Student: We have a nanobody and its target, an ATP-cone domain-containing protein from Culicoidibacter larvae.

Target sequence: MSLTVYYHEVIKRDGLRERFDVIKIVNAIQKAAWATGTELDYEVVQQKITAPIERAVTERAMQVEEIQDMVEVALMQEYPKVAKAYILYRDTRNRERAKREAAREQNR

Starting nanobody: QVQLVETGGGLVQPGGSLRLSCTASGFNFRFFAMTWYRQAPGKQRELVAVIRTSGGSTNYTDSVRGRFTISRDNTKNMVYLQMNSLKPEDTAVYYCNVGSSGSWGQGTQVTVSS

Structure prediction before any mutation:
Amino acid sequence: MSLTVYYHEVIKRDGLRERFDVIKIVNAIQKAAWATGTELDYEVVQQKITAPIERAVTERAMQVEEIQDMVEVALMQEYPKVAKAYILYRDTRNRERAKREAAREQNR
Amino acid sequence: QVQLVETGGGLVQPGGSLRLSCTASGFNFRFFAMTWYRQAPGKQRELVAVIRTSGGSTNYTDSVRGRFTISRDNTKNMVYLQMNSLKPEDTAVYYCNVGSSGSWGQGTQVTVSS
């Protein structure tokens, strides 16, 4: 059976498309794990978290927020303390982004 | 910064062997499945082989199964592709990659010709 070259694309909040990058996902998870003092198991992260997401993005273009939701669900199942830190970090980033967007609209 | 550096390509006769190496840096290598891709002139880049984080699970495109072996060394952040029984149709630029990442190296040329 021939392997197929996968097109992995995500739709950013601004509607622009970019290539899916699993390294960014793992980096964010590691930041959250570090904040909680958690040591991640490489096989668990690959098998339970990143592989399911990678399979999903091969089926269709996905929004960044959908991918983040999948990370949170998988983290809650495998590393609940890390999931909490991840969710809080995401919420902080979303609030900061909303403030910058509001400032840009006022300056137009 | 993610960097992937492929080496070990060259000119070889049909039936010959080559071993490709890939040095990975700028990310935590052990978390990721690693892949080899190849691109022949005028063709799209195709996936050749994949290896999971611990090295225990591998898969290959049908045209190379039984001839190519992917392996990894997690202590050196390296991925290898042992290519045996090479054929002219294996001629391509070979790239390693972190499966679903957007980062590519320069690749290494493999030419199988009399």

How do they fit together?

Tutor: The structures and binding effects here are a model's informed guesses, not measurements. Numbering runs sequentially along each chain, without an antibody scheme. The binder's CDR1 lays Phe27, Phe31 and Phe32 against a largely hydrophobic helical surface that includes target Ile23 and Val26. CDR2 hydrogen-bonds to target Glu43, CDR3 lies by target Phe20 and Ile23, and the framework meets the target's N-terminus.

Student: The first round is Thr53Asn, in CDR2. The threonine hydrogen-bonds to target Glu43 and rests against Gln46. Where does the variant land relative to the start?

Tutor: Below it in predicted binding, with no reliable placement on the target. Asparagine holds its polar groups farther out, which may suit Glu43 less well here.

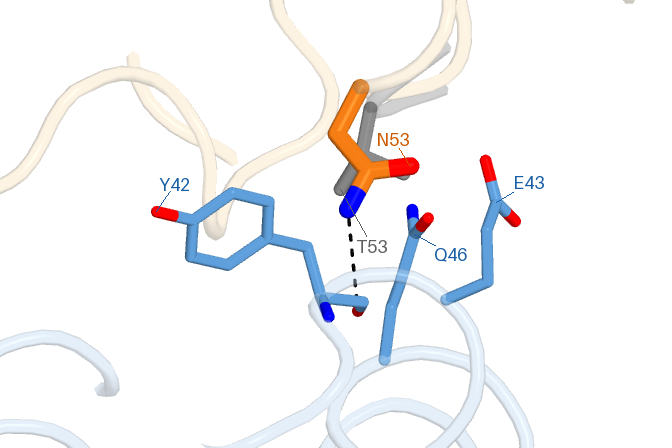
Thr53Asn beside target Tyr42, Glu43 and Gln46, with the old side chain gray, the new one orange and target residues blue. The close-ups each come from a single predicted structure, whose polar contacts are dashed; the description keeps to bonds found in a majority of the models.

Student: Next come Asn28Tyr and Phe31Ile, in CDR1. Asn28 grazes target Gln30, while Phe31 nestles among target Val26, Gln30, Leu40, Tyr42 and Val45. Would this bind less well than the start?

Tutor: Yes, far less well by prediction, and its position is uncertain. Isoleucine may underfill the ring's space, though the tyrosine could also contribute.

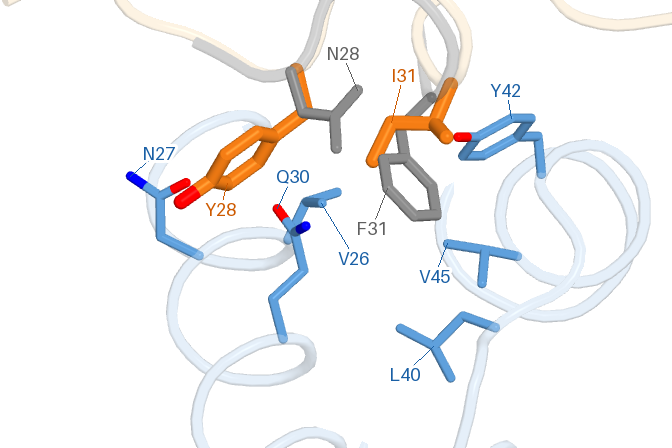
Phe31Ile and Asn28Tyr laid onto the earlier pose, near target Val26, Gln30, Leu40, Tyr42 and Val45.

Student: Gly102, in CDR3, only brushes target Arg19 and Phe20. How would Gly102Ser change the interaction?

Tutor: It is expected to weaken it. The serine does lie against target Arg19, so the contacts don't explain the drop. Perhaps the loop needs glycine's flexibility.

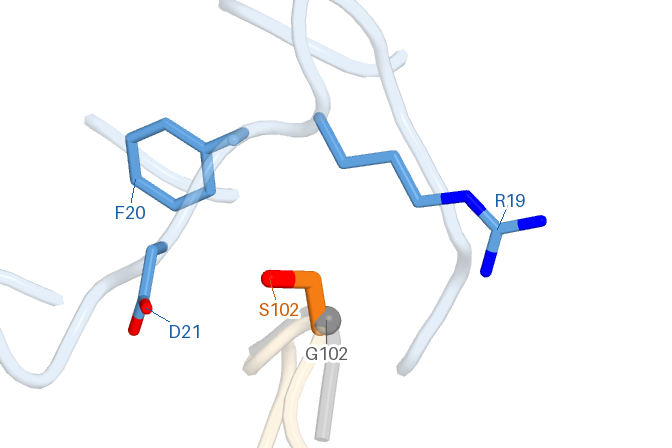
Gly102Ser with target Arg19, Phe20 and Asp21.

Student: Phe27 in CDR1 leans on target Ile23, and Arg52 in CDR2 on target Gln47. Where does Phe27Tyr with Arg52His land?

Tutor: Far below the start in the predictions, without a dependable pose. One mutation adds a hydroxyl by a hydrophobic contact, and the other gives up reach and most of a charge. Either could matter.

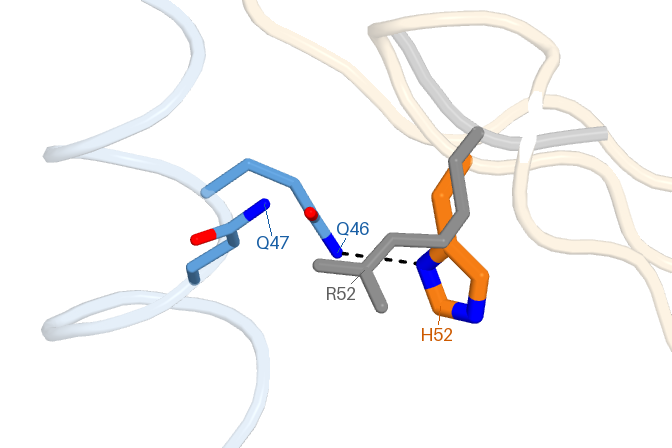
Arg52His with target Gln46 and Gln47.

Student: Now Phe31Leu with Ser54Thr. Phe31 fills the patch around target Val26 and Tyr42, and CDR2's Ser54 bonds to target Glu43 through backbone and side chain. Would this bind less well?

Tutor: Yes, the prediction is much weaker, with no settled arrangement. Leucine lacks the broad aromatic face, and threonine's methyl might crowd the hydrogen bonds. Their effects can't be separated.

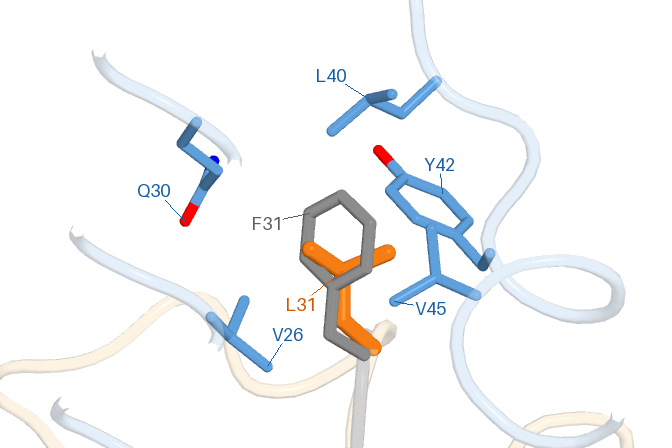
Phe31Leu laid onto the earlier pose, among target Val26, Gln30, Leu40, Tyr42 and Val45.

Student: How would Asn28Asp change the interaction? The asparagine makes only glancing contact with target Gln30.

Tutor: It is predicted to strengthen it, so this becomes the current lead. Asp28 hydrogen-bonds to target Gln30, and binder Arg30 gains a hydrogen bond to target Tyr42. A carboxylate is a good acceptor for glutamine's amide, and it may also help orient the nearby arginine.

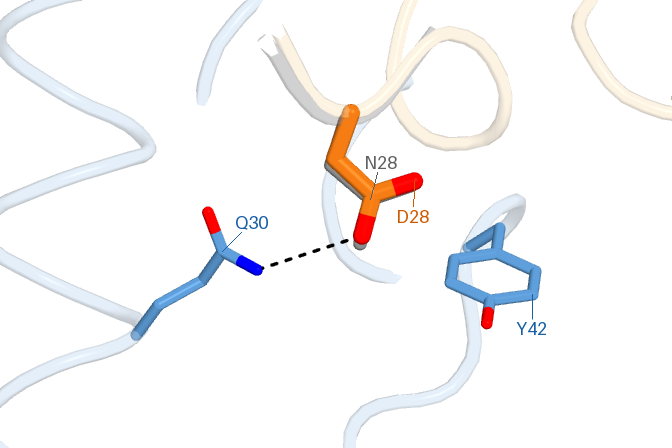
Asn28Asp with target Gln30 and Tyr42.

Student: In that lead, Arg52 only skims target Glu43, Gln46 and Gln47, and Gly102 skims target Arg19. Where does Arg52Tyr with Gly102Ser land?

Tutor: Far below it in modelled binding, and it can't be placed with confidence. Gly102Ser was already unfavorable alone, and losing a positive charge near target Glu43 may add to that.

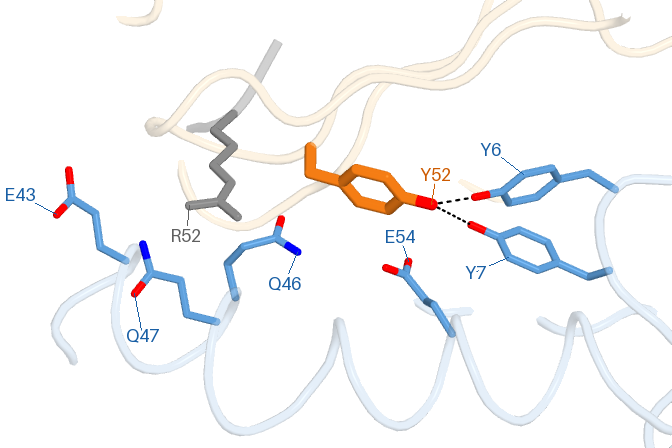
Arg52Tyr with target Tyr7, Glu43, Gln46, Gln47 and Glu54.

Student: Thr53Asn returns, now alongside Asp28. The threonine still bonds to target Glu43 and touches Gln46. Would this bind less well than the current lead?

Tutor: No, about as well by prediction, and Thr53 stays. Asn53 bonds to the backbone of target Tyr42 and still touches Gln46. Binder Arg52 gains a salt bridge to target Glu43, while binder Ser54 loses its backbone bond there. These trades may cancel. Since the same mutation fared worse earlier, its effect seems to depend on the surrounding design.

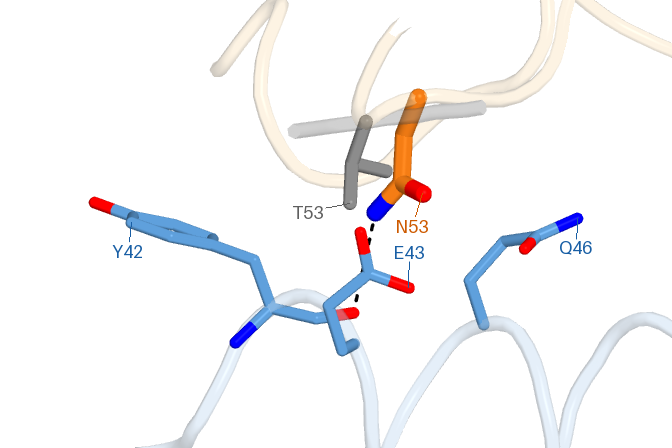
Thr53Asn with target Tyr42, Glu43 and Gln46.

Student: Phe32 covers target Val22, Ile23 and Val26, and CDR3's Val98 also meets Ile23. How would Phe32Arg with Val98Phe change things?

Tutor: They are expected to weaken binding sharply, and no trustworthy pose emerges. A charge suits those hydrocarbon side chains poorly, and a ring at 98 might be too large. Neither is tested alone.

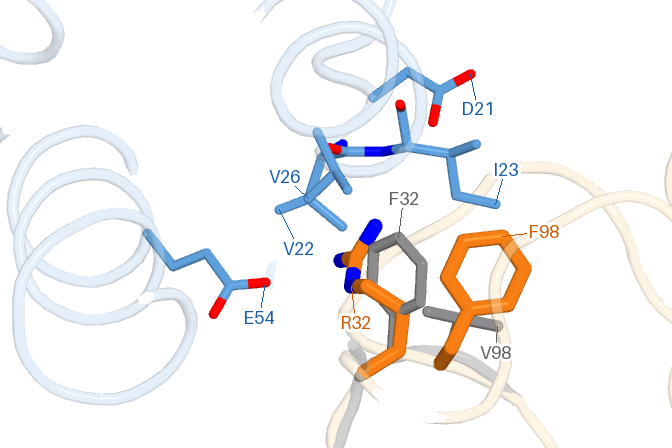
Phe32Arg and Val98Phe laid onto the earlier pose, near target Val22, Ile23 and Val26.

Student: Where does Arg30Met with Phe31Val land? In CDR1, Arg30 lies along target Tyr42 and bonds to it, while Phe31 occupies the patch reaching from target Val26 to Val45.

Tutor: Far below the current lead in predicted strength, with its placement in doubt. Methionine can't donate arginine's hydrogen bond and valine covers much less surface, so both may contribute.

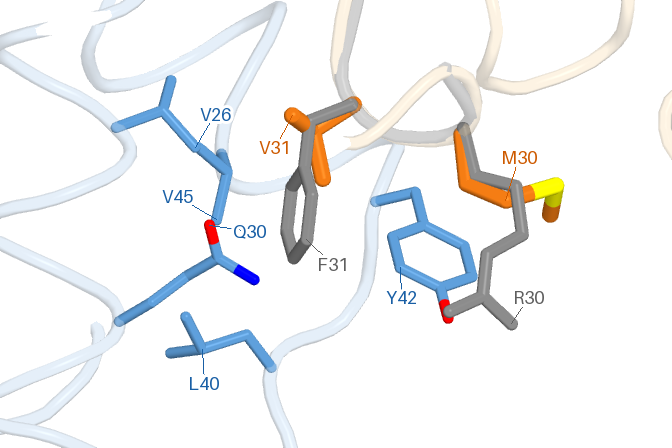
Phe31Val and Arg30Met laid onto the earlier pose, near target Val26, Gln30, Leu40, Tyr42 and Val45.

Student: Next are Ala33Gln and Thr53Ser. Ala33, in CDR1, just reaches target Gln46, and Thr53 contacts both Gln46 and Glu43. Would this bind less well?

Tutor: No, it is predicted to bind better, and both mutations enter the current lead. Ser53 keeps threonine's contacts, so the methyl seems dispensable. Gln33 lightly touches target Met1, Tyr7, Gln46 and Glu54. Binder Leu47 now meets target Thr4, and binder Val50 meets target Leu3. A closer fit to the target's N-terminus may explain the gain, but neither mutation can claim it alone.

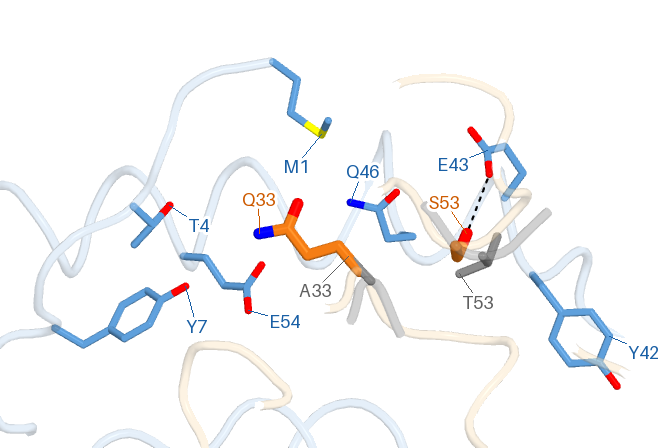
Thr53Ser and Ala33Gln with target Met1, Thr4, Tyr7, Glu43, Gln46 and Glu54.

Student: Asn59, in CDR2, hydrogen-bonds to the backbone of target Met1. How would Asn59Gly change the interaction?

Tutor: It would weaken it, according to the model. Glycine makes no lasting contact with the target, so a tether to the N-terminus is probably lost.

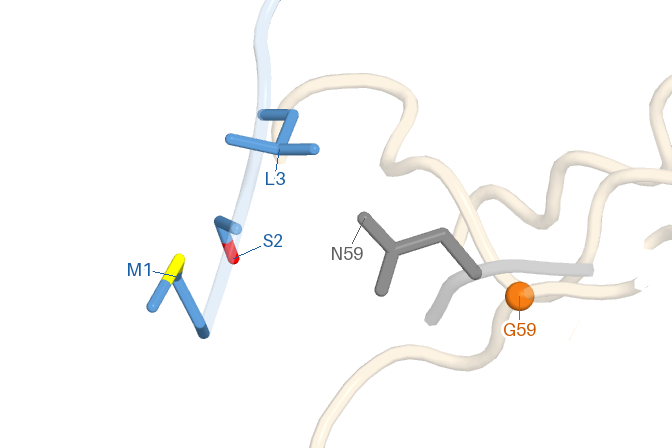
Asn59Gly with target Met1, Ser2 and Leu3.

Student: Where does Arg30Trp with Ser54Tyr land? Those positions hold the hydrogen bonds to target Tyr42 and Glu43, respectively.

Tutor: Far below the current lead in computed binding, with no clear docking position. Large rings may disrupt either polar contact, and we can't tell which matters more.

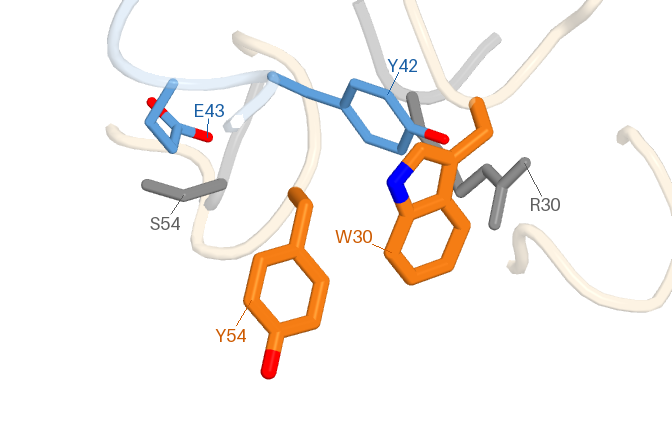
Ser54Tyr and Arg30Trp with target Tyr42 and Glu43.

Student: Would Arg30Ser alone bind less well? The arginine still lies against target Tyr42 and bonds to it.

Tutor: Yes, far less well in the prediction, and the pose becomes unreliable. This isolates position 30. Serine is probably too short to reach the tyrosine. Methionine and tryptophan fared badly in their pairs too, which fits a need for both length and a charged, hydrogen-bonding tip.

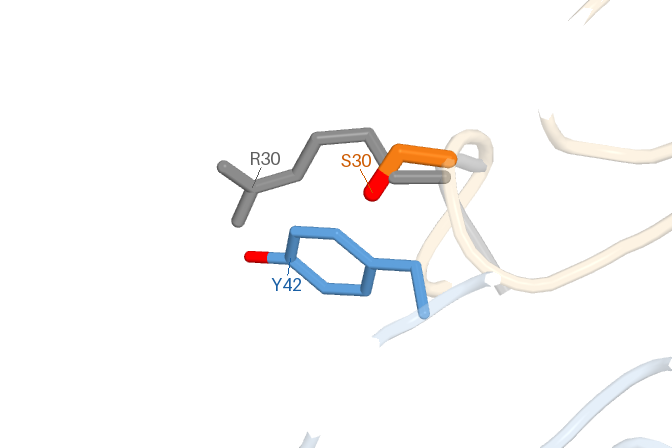
Arg30Ser laid onto the earlier pose, beside target Tyr42.

Student: By now Asp28 only brushes target Gln30 and Tyr42, and CDR2's Ser57 brushes target Met1. How would Asp28Leu with Ser57Val change the interaction?

Tutor: They are predicted to weaken it greatly. Leu28 rests against target Gln30, while Val57 finds no steady partner. Binder Arg30 loses its bond to target Tyr42, binder Phe31 loses target Gln30, and binder Leu47 loses target Thr4. That Arg30 bond arrived with Asp28, so the aspartate may support the loop, though Ser57Val could share the blame.

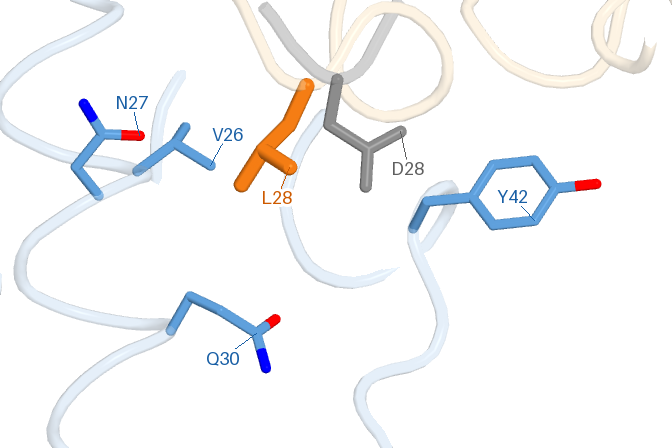
Asp28Leu with target Val26, Asn27, Gln30 and Tyr42.

Student: Where does Phe31Ile land on its own? The ring still sits among target Val26, Gln30, Leu40, Tyr42 and Val45.

Tutor: Far below the current lead in predicted binding, without a credible pose. This time the loss belongs to position 31. Together with the pairs containing leucine and valine, it suggests that hydrophobicity isn't enough and the patch needs the ring's size and flat shape.

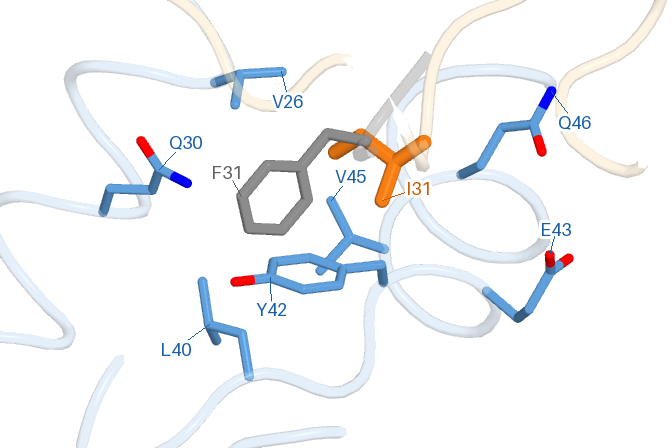
Phe31Ile with target Val26, Gln30, Leu40, Tyr42 and Val45.

Student: Now Gly56Ser with Ser100Asn. Gly56, in CDR2, has no regular target contact, and CDR3's Ser100 lies against target Phe20. Would this bind less well?

Tutor: No, it is expected to bind better, and both join the current lead. Ser56 grazes target Glu43, and Asn100 rests against target Tyr7 instead of Phe20. The longer amide may fit well against that ring, and serine may steady CDR2, but the credit can't be divided.

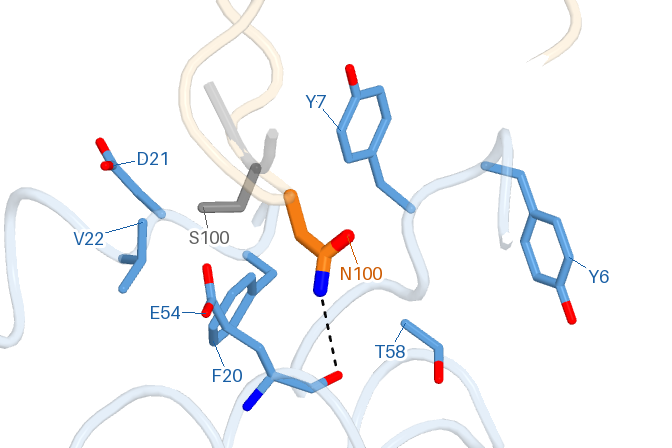
Ser100Asn with target Tyr6, Tyr7, Phe20, Val22 and Glu54.

Student: Ser53 now lies against target Gln46 and bonds to it through its own backbone. How would Ser53Asp change the interaction?

Tutor: It would weaken it severely, by prediction, leaving no convincing pose. Target Glu43 is close, so charge repulsion is a likely cause. Neutral asparagine, of similar size, was tolerated in one of its two rounds.

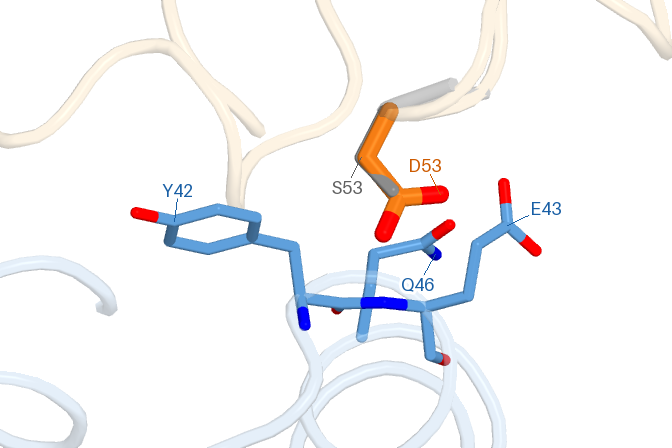
Ser53Asp laid onto the earlier pose, near target Tyr42, Glu43 and Gln46.

Student: Which design comes out best overall?

Tutor: The one carrying Asn28Asp, Ala33Gln, Thr53Ser, Gly56Ser and Ser100Asn. It is predicted to bind far better than the start, with a confidently modelled interface.

Final nanobody: QVQLVETGGGLVQPGGSLRLSCTASGFDFRFFQMTWYRQAPGKQRELVAVIRSSGSSTNYTDSVRGRFTISRDNTKNMVYLQMNSLKPEDTAVYYCNVGNSGSWGQGTQVTVSS

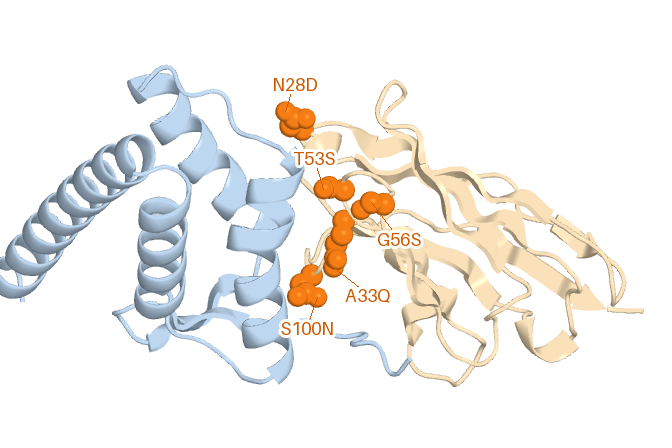
The whole final complex, with the target pale blue, the binder pale orange and side chains that differ from the start as orange spheres.

Student: So what does this target want from a binder?

Tutor: The predictions favor an aromatic core in CDR1. Phe31 fills the patch formed by target Val26, Gln30, Leu40, Tyr42 and Val45, and Arg30 reaches target Tyr42. These have the clearest support from single mutations. Beside them, aspartate is favored at binder position 28, near target Gln30. Binder Phe27, Phe32 and Val98 cover the hydrophobic surface around target Ile23, though they were only changed in pairs.

Around target Glu43 and Gln46, the predictions favor small, neutral hydrogen-bonding residues, namely binder Ser53 and Ser54, with Arg52 nearby against target Gln47. Binder Tyr37, Leu47, Val50 and Asn59 hold the target's N-terminal stretch, and binder Asn100 meets target Tyr7. Gln33, Ser53, Ser56 and Asn100 are supported only in the pairs that brought them into the binder.

The predictions argue against replacing the binder's ring at 31 with a branched aliphatic side chain, shortening Arg30, putting a negative charge at 53, stripping the side chain from 59 or adding one at 102. Less certainly, they also discourage a charge at 32, leucine at 28 and bulky rings at 52 or 54.